# Designing a nanobody against a HicA family toxin

The target is a bacterial addiction module toxin of the HicA family.

Target sequence: MGRKLRGISGQEAIEAFKKFGYSQRKGKGSHVNLVKPGSNRLTIPLHTELSVGLLANEIKKAGLTVEEFQELLGR

Starting nanobody, numbered sequentially along the chain: QVQLVESGGGSVQPGESLRLSCQASGRNSSFNSTAWYRQAPGKQRELVARIFSSGRTIYGDSAWGRFTISRDNTRNTVYLQMTSLNVEDTAVYYCNGLRRSRRDPLEAEDYWGRGTQVTVSS

This is the structural model for those sequences.
Amino acid sequence: MGRKLRGISGQEAIEAFKKFGYSQRKGKGSHVNLVKPGSNRLTIPLHTELSVGLLANEIKKAGLTVEEFQELLGR
Amino acid sequence: QVQLVESGGGSVQPGESLRLSCQASGRNSSFNSTAWYRQAPGKQRELVARIFSSGRTIYGDSAWGRFTISRDNTRNTVYLQMTSLNVEDTAVYYCNGLRRSRRDPLEAEDYWGRGTQVTVSS
Repeated sequence: MGRKLRGISGQEAIEAFKKFGYSQRKGKGSHVNLVKPGSNRLTIPLHTELSVGLLANEIKKAGLTVEEFQELLGR
Repeated sequence: QVQLVESGGGSVQPGESLRLSCQASGRNSSFNSTAWYRQAPGKQRELVARIFSSGRTIYGDSAWGRFTISRDNTRNTVYLQMTSLNVEDTAVYYCNGLRRSRRDPLEAEDYWGRGTQVTVSS
């Protein structure tokens, strides 16, 4: 888990979640909200590298496995 | 060298069904994930359906309950079965394939077909 989620930027994660059907909405400050009907709302900071724990939690909230998330990233 | 070719588009009346096909050809034409997107005139391209390597499927809001994505690995073909079509489904439908790059396994190769037109009573 940790190794597979290291080195991922906020923007890369947002693009992957959009390939899962999320839509981007304005968030506060340097954060982006992602929404998908019937799914949990996600909040992604626009960092150059996301915390592995934060990203793992957002993946779980979305109902994705890490393996599926990696497929959407192409990793 | 990998090509995606969509087919099955056409003109139909509201309430009718269509089945779209996306055939992958070329060397190493297996994809981690294949998806259907659509774009209506004046609108942004939107996800319709995606199938993961595991066979799990997901659907965009506009397709929920009416469309089914499926895969035939023996023919390298992914299908979109569309039922209960309405005029809002009029769009160009694009096949999209994602796979791991052979040169850089940390980079995706993102492939798009040319699109196939679906027109519902218009």

All structures and binding effects described here are computed predictions, not measurements.

## The surface around target F20 and L72, and the target's tail

The first design carries L98R in the nanobody's CDR3 and is predicted to be a far weaker binder than the starting sequence. L98 rests against L72 in a target helix, whereas arginine leaves no reliable binding pose. Burying a charge against this hydrophobic side chain is probably costly.

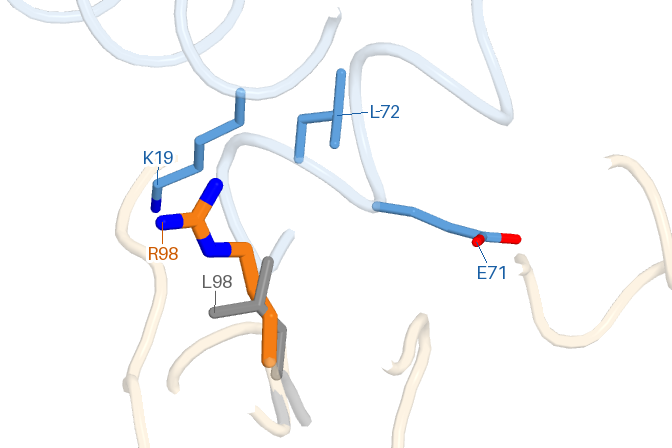
L98R laid onto the earlier pose near target K19, E71 and L72, with the old side chain gray, the new one orange and target residues blue. Throughout, dashed lines are the polar contacts of just the one model drawn; the text counts only contacts that most of the models share.

With F52E in CDR2 and L106S in CDR3, the predicted advantage goes heavily to the starting sequence. F52 sits against target F20, E68, E71 and L72, while L106 only grazes target R75. The variant has no dependable pose. A glutamate beside two target glutamates is the likelier culprit, though it is not tested alone.

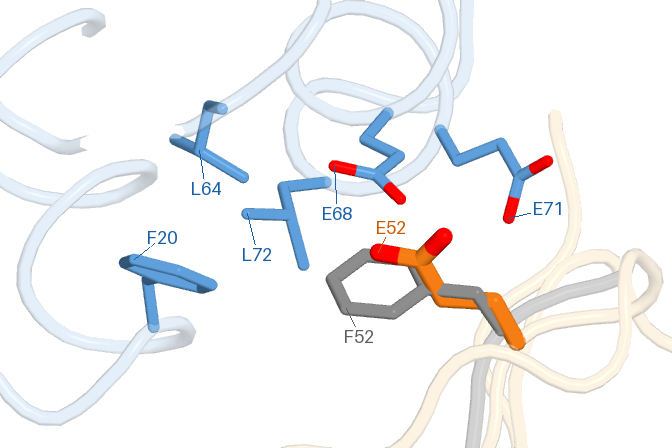
F52E laid onto the earlier pose among target F20, L64, E68, E71 and L72.

Carrying L106G and E107R in CDR3, the modelled complex appears more stable than the starting one. Before and after, these positions merely brush R75 and G74 in the target's C-terminal tail, and nanobody R100 loses a hydrogen bond to the target R75 backbone. The contacts do not explain the gain. Both mutations are kept in the best design so far.

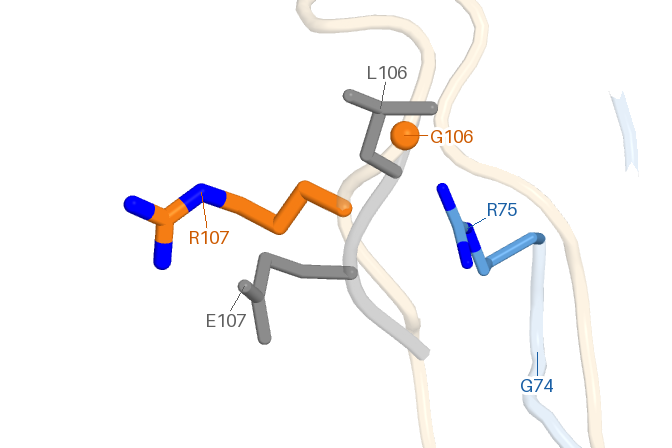
L106G and E107R beside target G74 and R75.

When F52R and the CDR3 mutation E109H are introduced, predicted binding declines sharply and no convincing pose remains. E109 has no lasting target contact, so suspicion falls on position 52. Arginine could in principle pair with target E68 or E71, but it probably makes a poor partner for target F20 and L72.

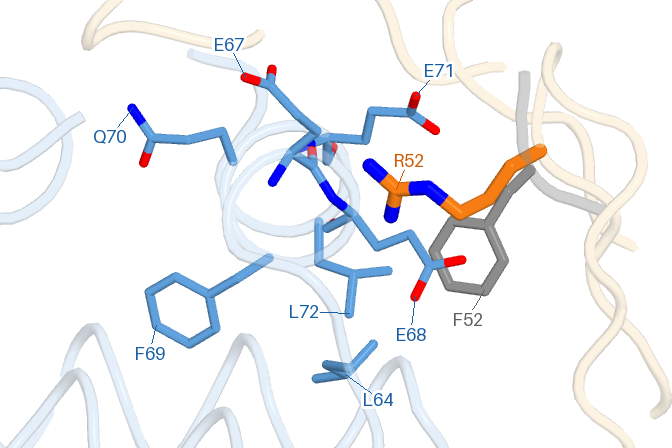
F52R laid onto the earlier pose beside target L64 and E67 through L72.

After R56T in CDR2 together with L98R, the nanobody is expected to hold the target far more loosely than the best design so far. R56 lies against target F20 and E68, forms a salt bridge with E68 and hydrogen-bonds to the target G63 backbone. The variant docks differently: T56 keeps only F20, and position 98 trades target K19 and L72 for E67 and E68. Since L98R is damaging alone, the share due to R56T is unclear.

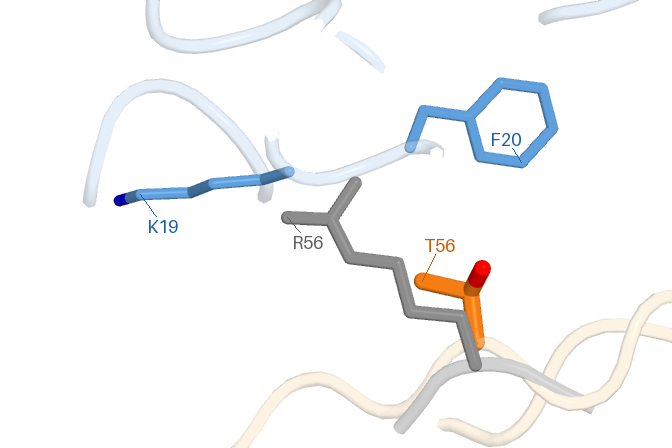
R56T near target K19 and F20, with the old binder laid onto the new pose.

Consider F52Y with G106D. Relative to the best design so far, predicted affinity is greatly lowered, and the pose becomes uncertain. Tyrosine adds a hydroxyl to the ring lying against target F20 and L72, which may crowd the site or bury a polar group. Aspartate may also restrict the loop near target R75, and the two effects cannot be separated.

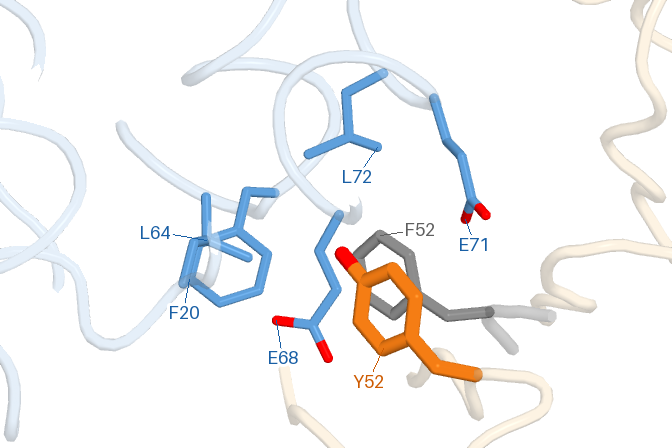
F52Y among target F20, L64, E68, E71 and L72.

The design with R56T and the CDR3 mutation A108H is predicted to be a much weaker binder than the best design so far, with no trustworthy pose. Threonine lacks the reach and charge for R56's salt bridge to target E68, a plausible cause. Histidine also adds bulk where A108 skims target L73 and G74.

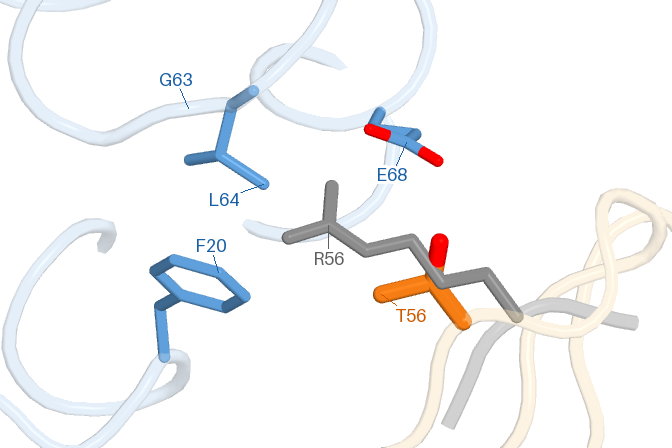
R56T near target F20, G63, L64 and E68.

For T34M in CDR1 with F52L, the computed advantage goes to the variant. Position 34 has no stable target contact either way. L52 still lies against target E68 and E71 but gives up F20 and L72. Elsewhere, nanobody D110 gains a salt bridge to target K19, and nanobody R50 leaves target L72. Leucine may suit the site because it stays nonpolar, though neither mutation can be credited alone. Both join the best design so far.

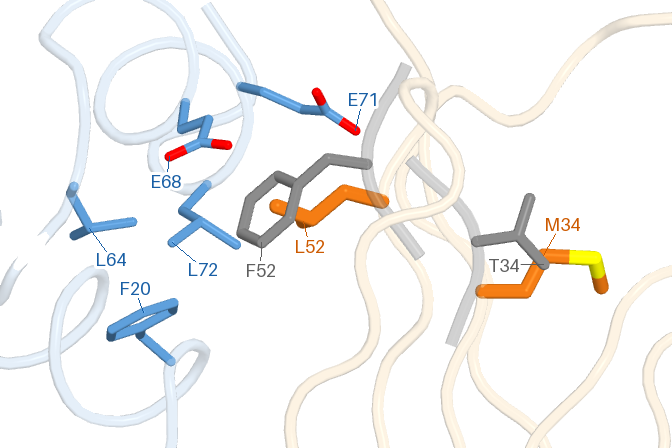
F52L and T34M, with target F20, L64, E68, E71 and L72.

## The edges near target L73, E71 and K19

Carrying E109R, the modelled complex appears about as stable as the best design so far. Neither side chain holds a target contact, which probably explains why reversing the charge matters little. The mutation is not kept.

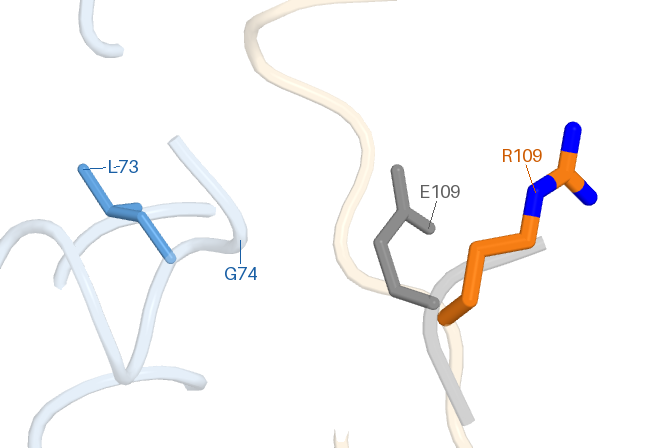
E109R near target L73 and G74.

When S53N is introduced in CDR2, predicted binding declines. S53 hydrogen-bonds to target E71 through both its backbone and its side chain, while asparagine keeps only the backbone bond. The short serine hydroxyl seems better placed to meet this glutamate, so S53 stays.

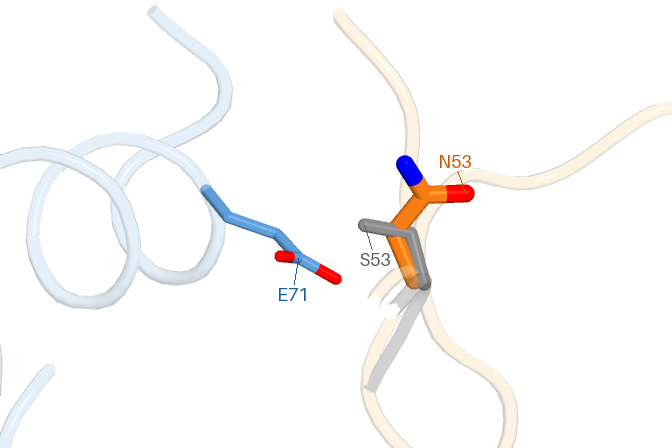
S53N beside target E71.

After L98E and E109D, the nanobody is expected to grip the target far more loosely than the best design so far. E98 stays against target K19 and forms a salt bridge with it, but leaves target L72. Nanobody D110 loses its own bridge to K19, and position 109 still has no steady partner. The design may simply exchange one salt bridge for another while sacrificing a hydrophobic contact.

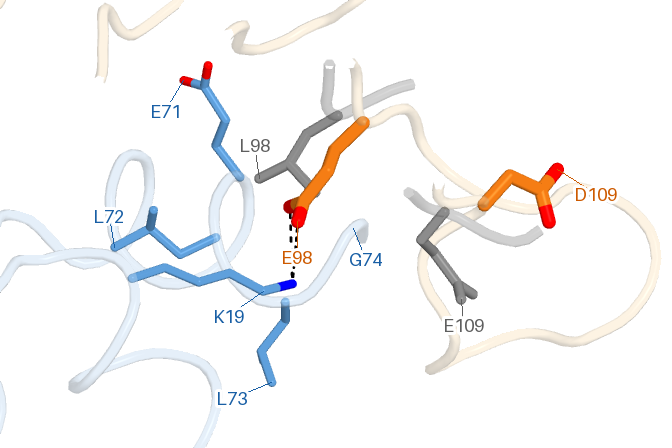
L98E and E109D near target K19, E71, L72, L73 and G74.

## Around target K19 and F20, and along the tail

Consider I58G in CDR2. Relative to the best design so far, predicted affinity is greatly raised. I58 presses on target F20, which glycine hardly reaches. However, nanobody L52 and framework L47 now both meet F20, and the backbone of CDR1 residue S33 hydrogen-bonds to target E71. Nanobody L98 and D110 lose their contacts with target K19. Removing the side chain apparently lets the nanobody settle more closely around F20. This becomes the best design so far.

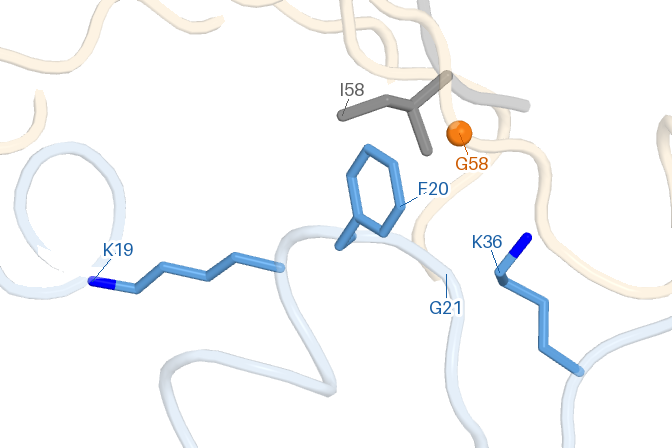
I58G near target K19, F20, G21 and K36.

The R50N variant, altered in CDR2, is predicted to be a far weaker binder than the best design so far. Asparagine preserves the hydrogen bond to the target K19 backbone but no longer lies against that residue. The new S33 and L47 contacts vanish, as does a backbone hydrogen bond between nanobody A108 and target L73. Nanobody D61 gains a bond to target S23, evidently too little to compensate. Arginine's long side chain may help hold the whole arrangement in place.

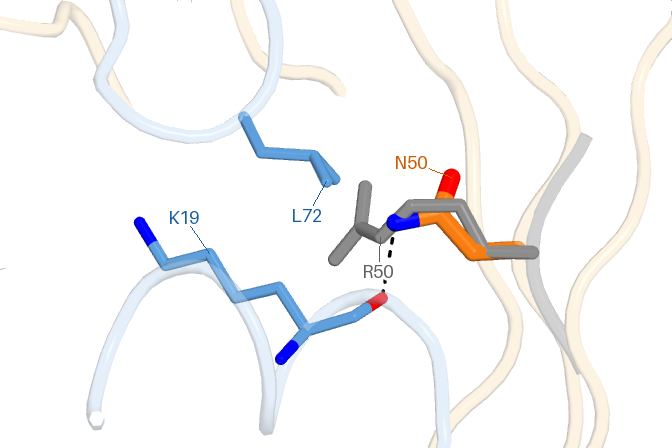
R50N near target K19 and L72.

With L98E and E109D, now in the G58 background, the predicted result is roughly a tie. E98 again exchanges target L72 for a salt bridge with K19, and D109 has no lasting contact. Nanobody L47 and D61 pick up target K19 and S23, A108 shifts its backbone bond from target L73 to G74, and R100 leaves G74. This time there is no D110 bridge to lose, which may be why the same pair costs so little. Neither mutation is kept.

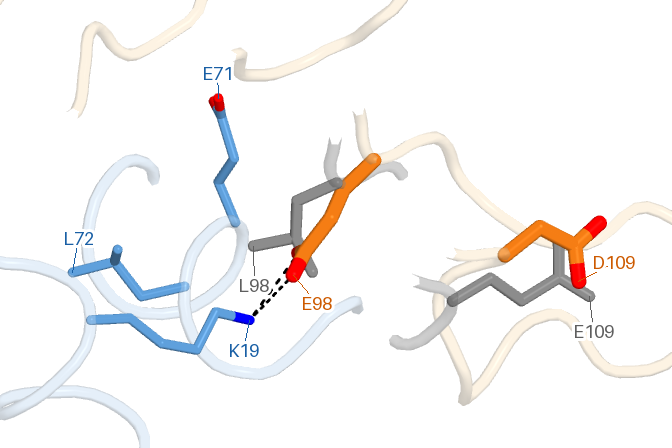
L98E and E109D near target K19, E71 and L72.

Carrying R100E and S101R in CDR3, the modelled complex appears far less stable than the best design so far. R100 lies along target G74 and R75, which the shorter glutamate only grazes, and position 101 loses its faint touch on G74. Nanobody R107 gains a backbone bond to G74, but L98 loses target L72 and A108 its bond to target L73. The loop seems to shift unfavorably, despite glutamate's potential attraction to R75.

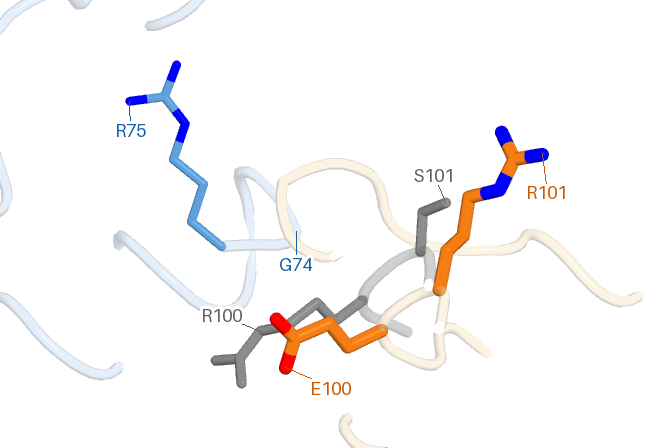
R100E and S101R beside target G74 and R75.

When G58Y and the CDR3 mutation P105Q are introduced, predicted binding declines steeply. Tyrosine reaches target F20, G21 and K36, far more than glycine does, yet nanobody L52 loses F20 and framework W64 loses target P37. Position 105 has no steady target contact either way. Although Y58 is not tested alone, the result fits the idea that bulk here displaces more useful contacts.

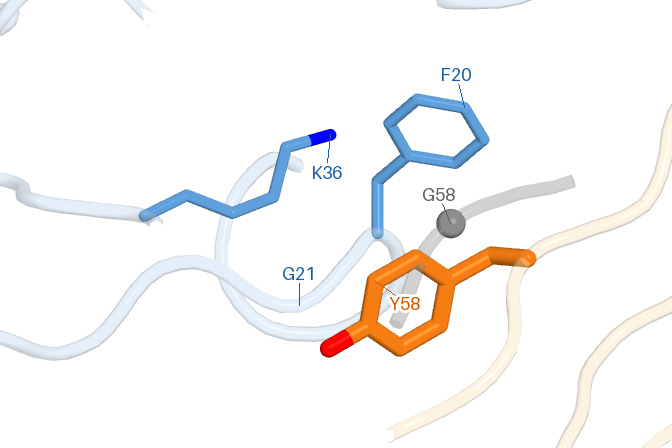
G58Y against target F20, G21 and K36.

## What the target asks of a binder

The best design overall carries T34M, F52L, I58G, L106G and E107R, and is predicted to bind far better than the start, in a well-defined pose.

Final sequence: QVQLVESGGGSVQPGESLRLSCQASGRNSSFNSMAWYRQAPGKQRELVARILSSGRTGYGDSAWGRFTISRDNTRNTVYLQMTSLNVEDTAVYYCNGLRRSRRDPGRAEDYWGRGTQVTVSS

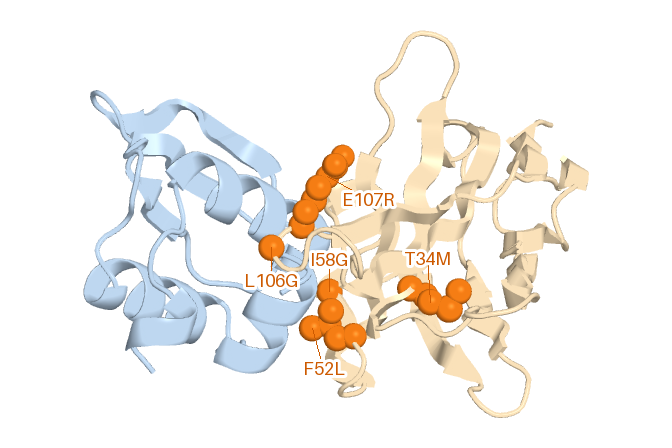
The final complex, with the target pale blue, the nanobody pale orange and side chains that differ from the start as orange spheres.

The predictions favor nonpolar side chains around target F20 and L72, supplied by nanobody L47, L52 and L98, with glycine at 58 apparently leaving them room. Around this center they favor serine at 53 to hydrogen-bond with target E71, arginine at 56 to pair with target E68, arginine at 50 against target K19, and arginine at 100 along the target's tail. The evidence for R56 and R100 comes only from paired mutations.

They disfavor arginine at 98 and, again from paired mutations, charged or hydroxyl-bearing residues at 52 and bulk at 58. Glutamate at 98 at best breaks even, while position 109 tolerates either charge. A new contact is worth having only if the surrounding interface keeps its fit.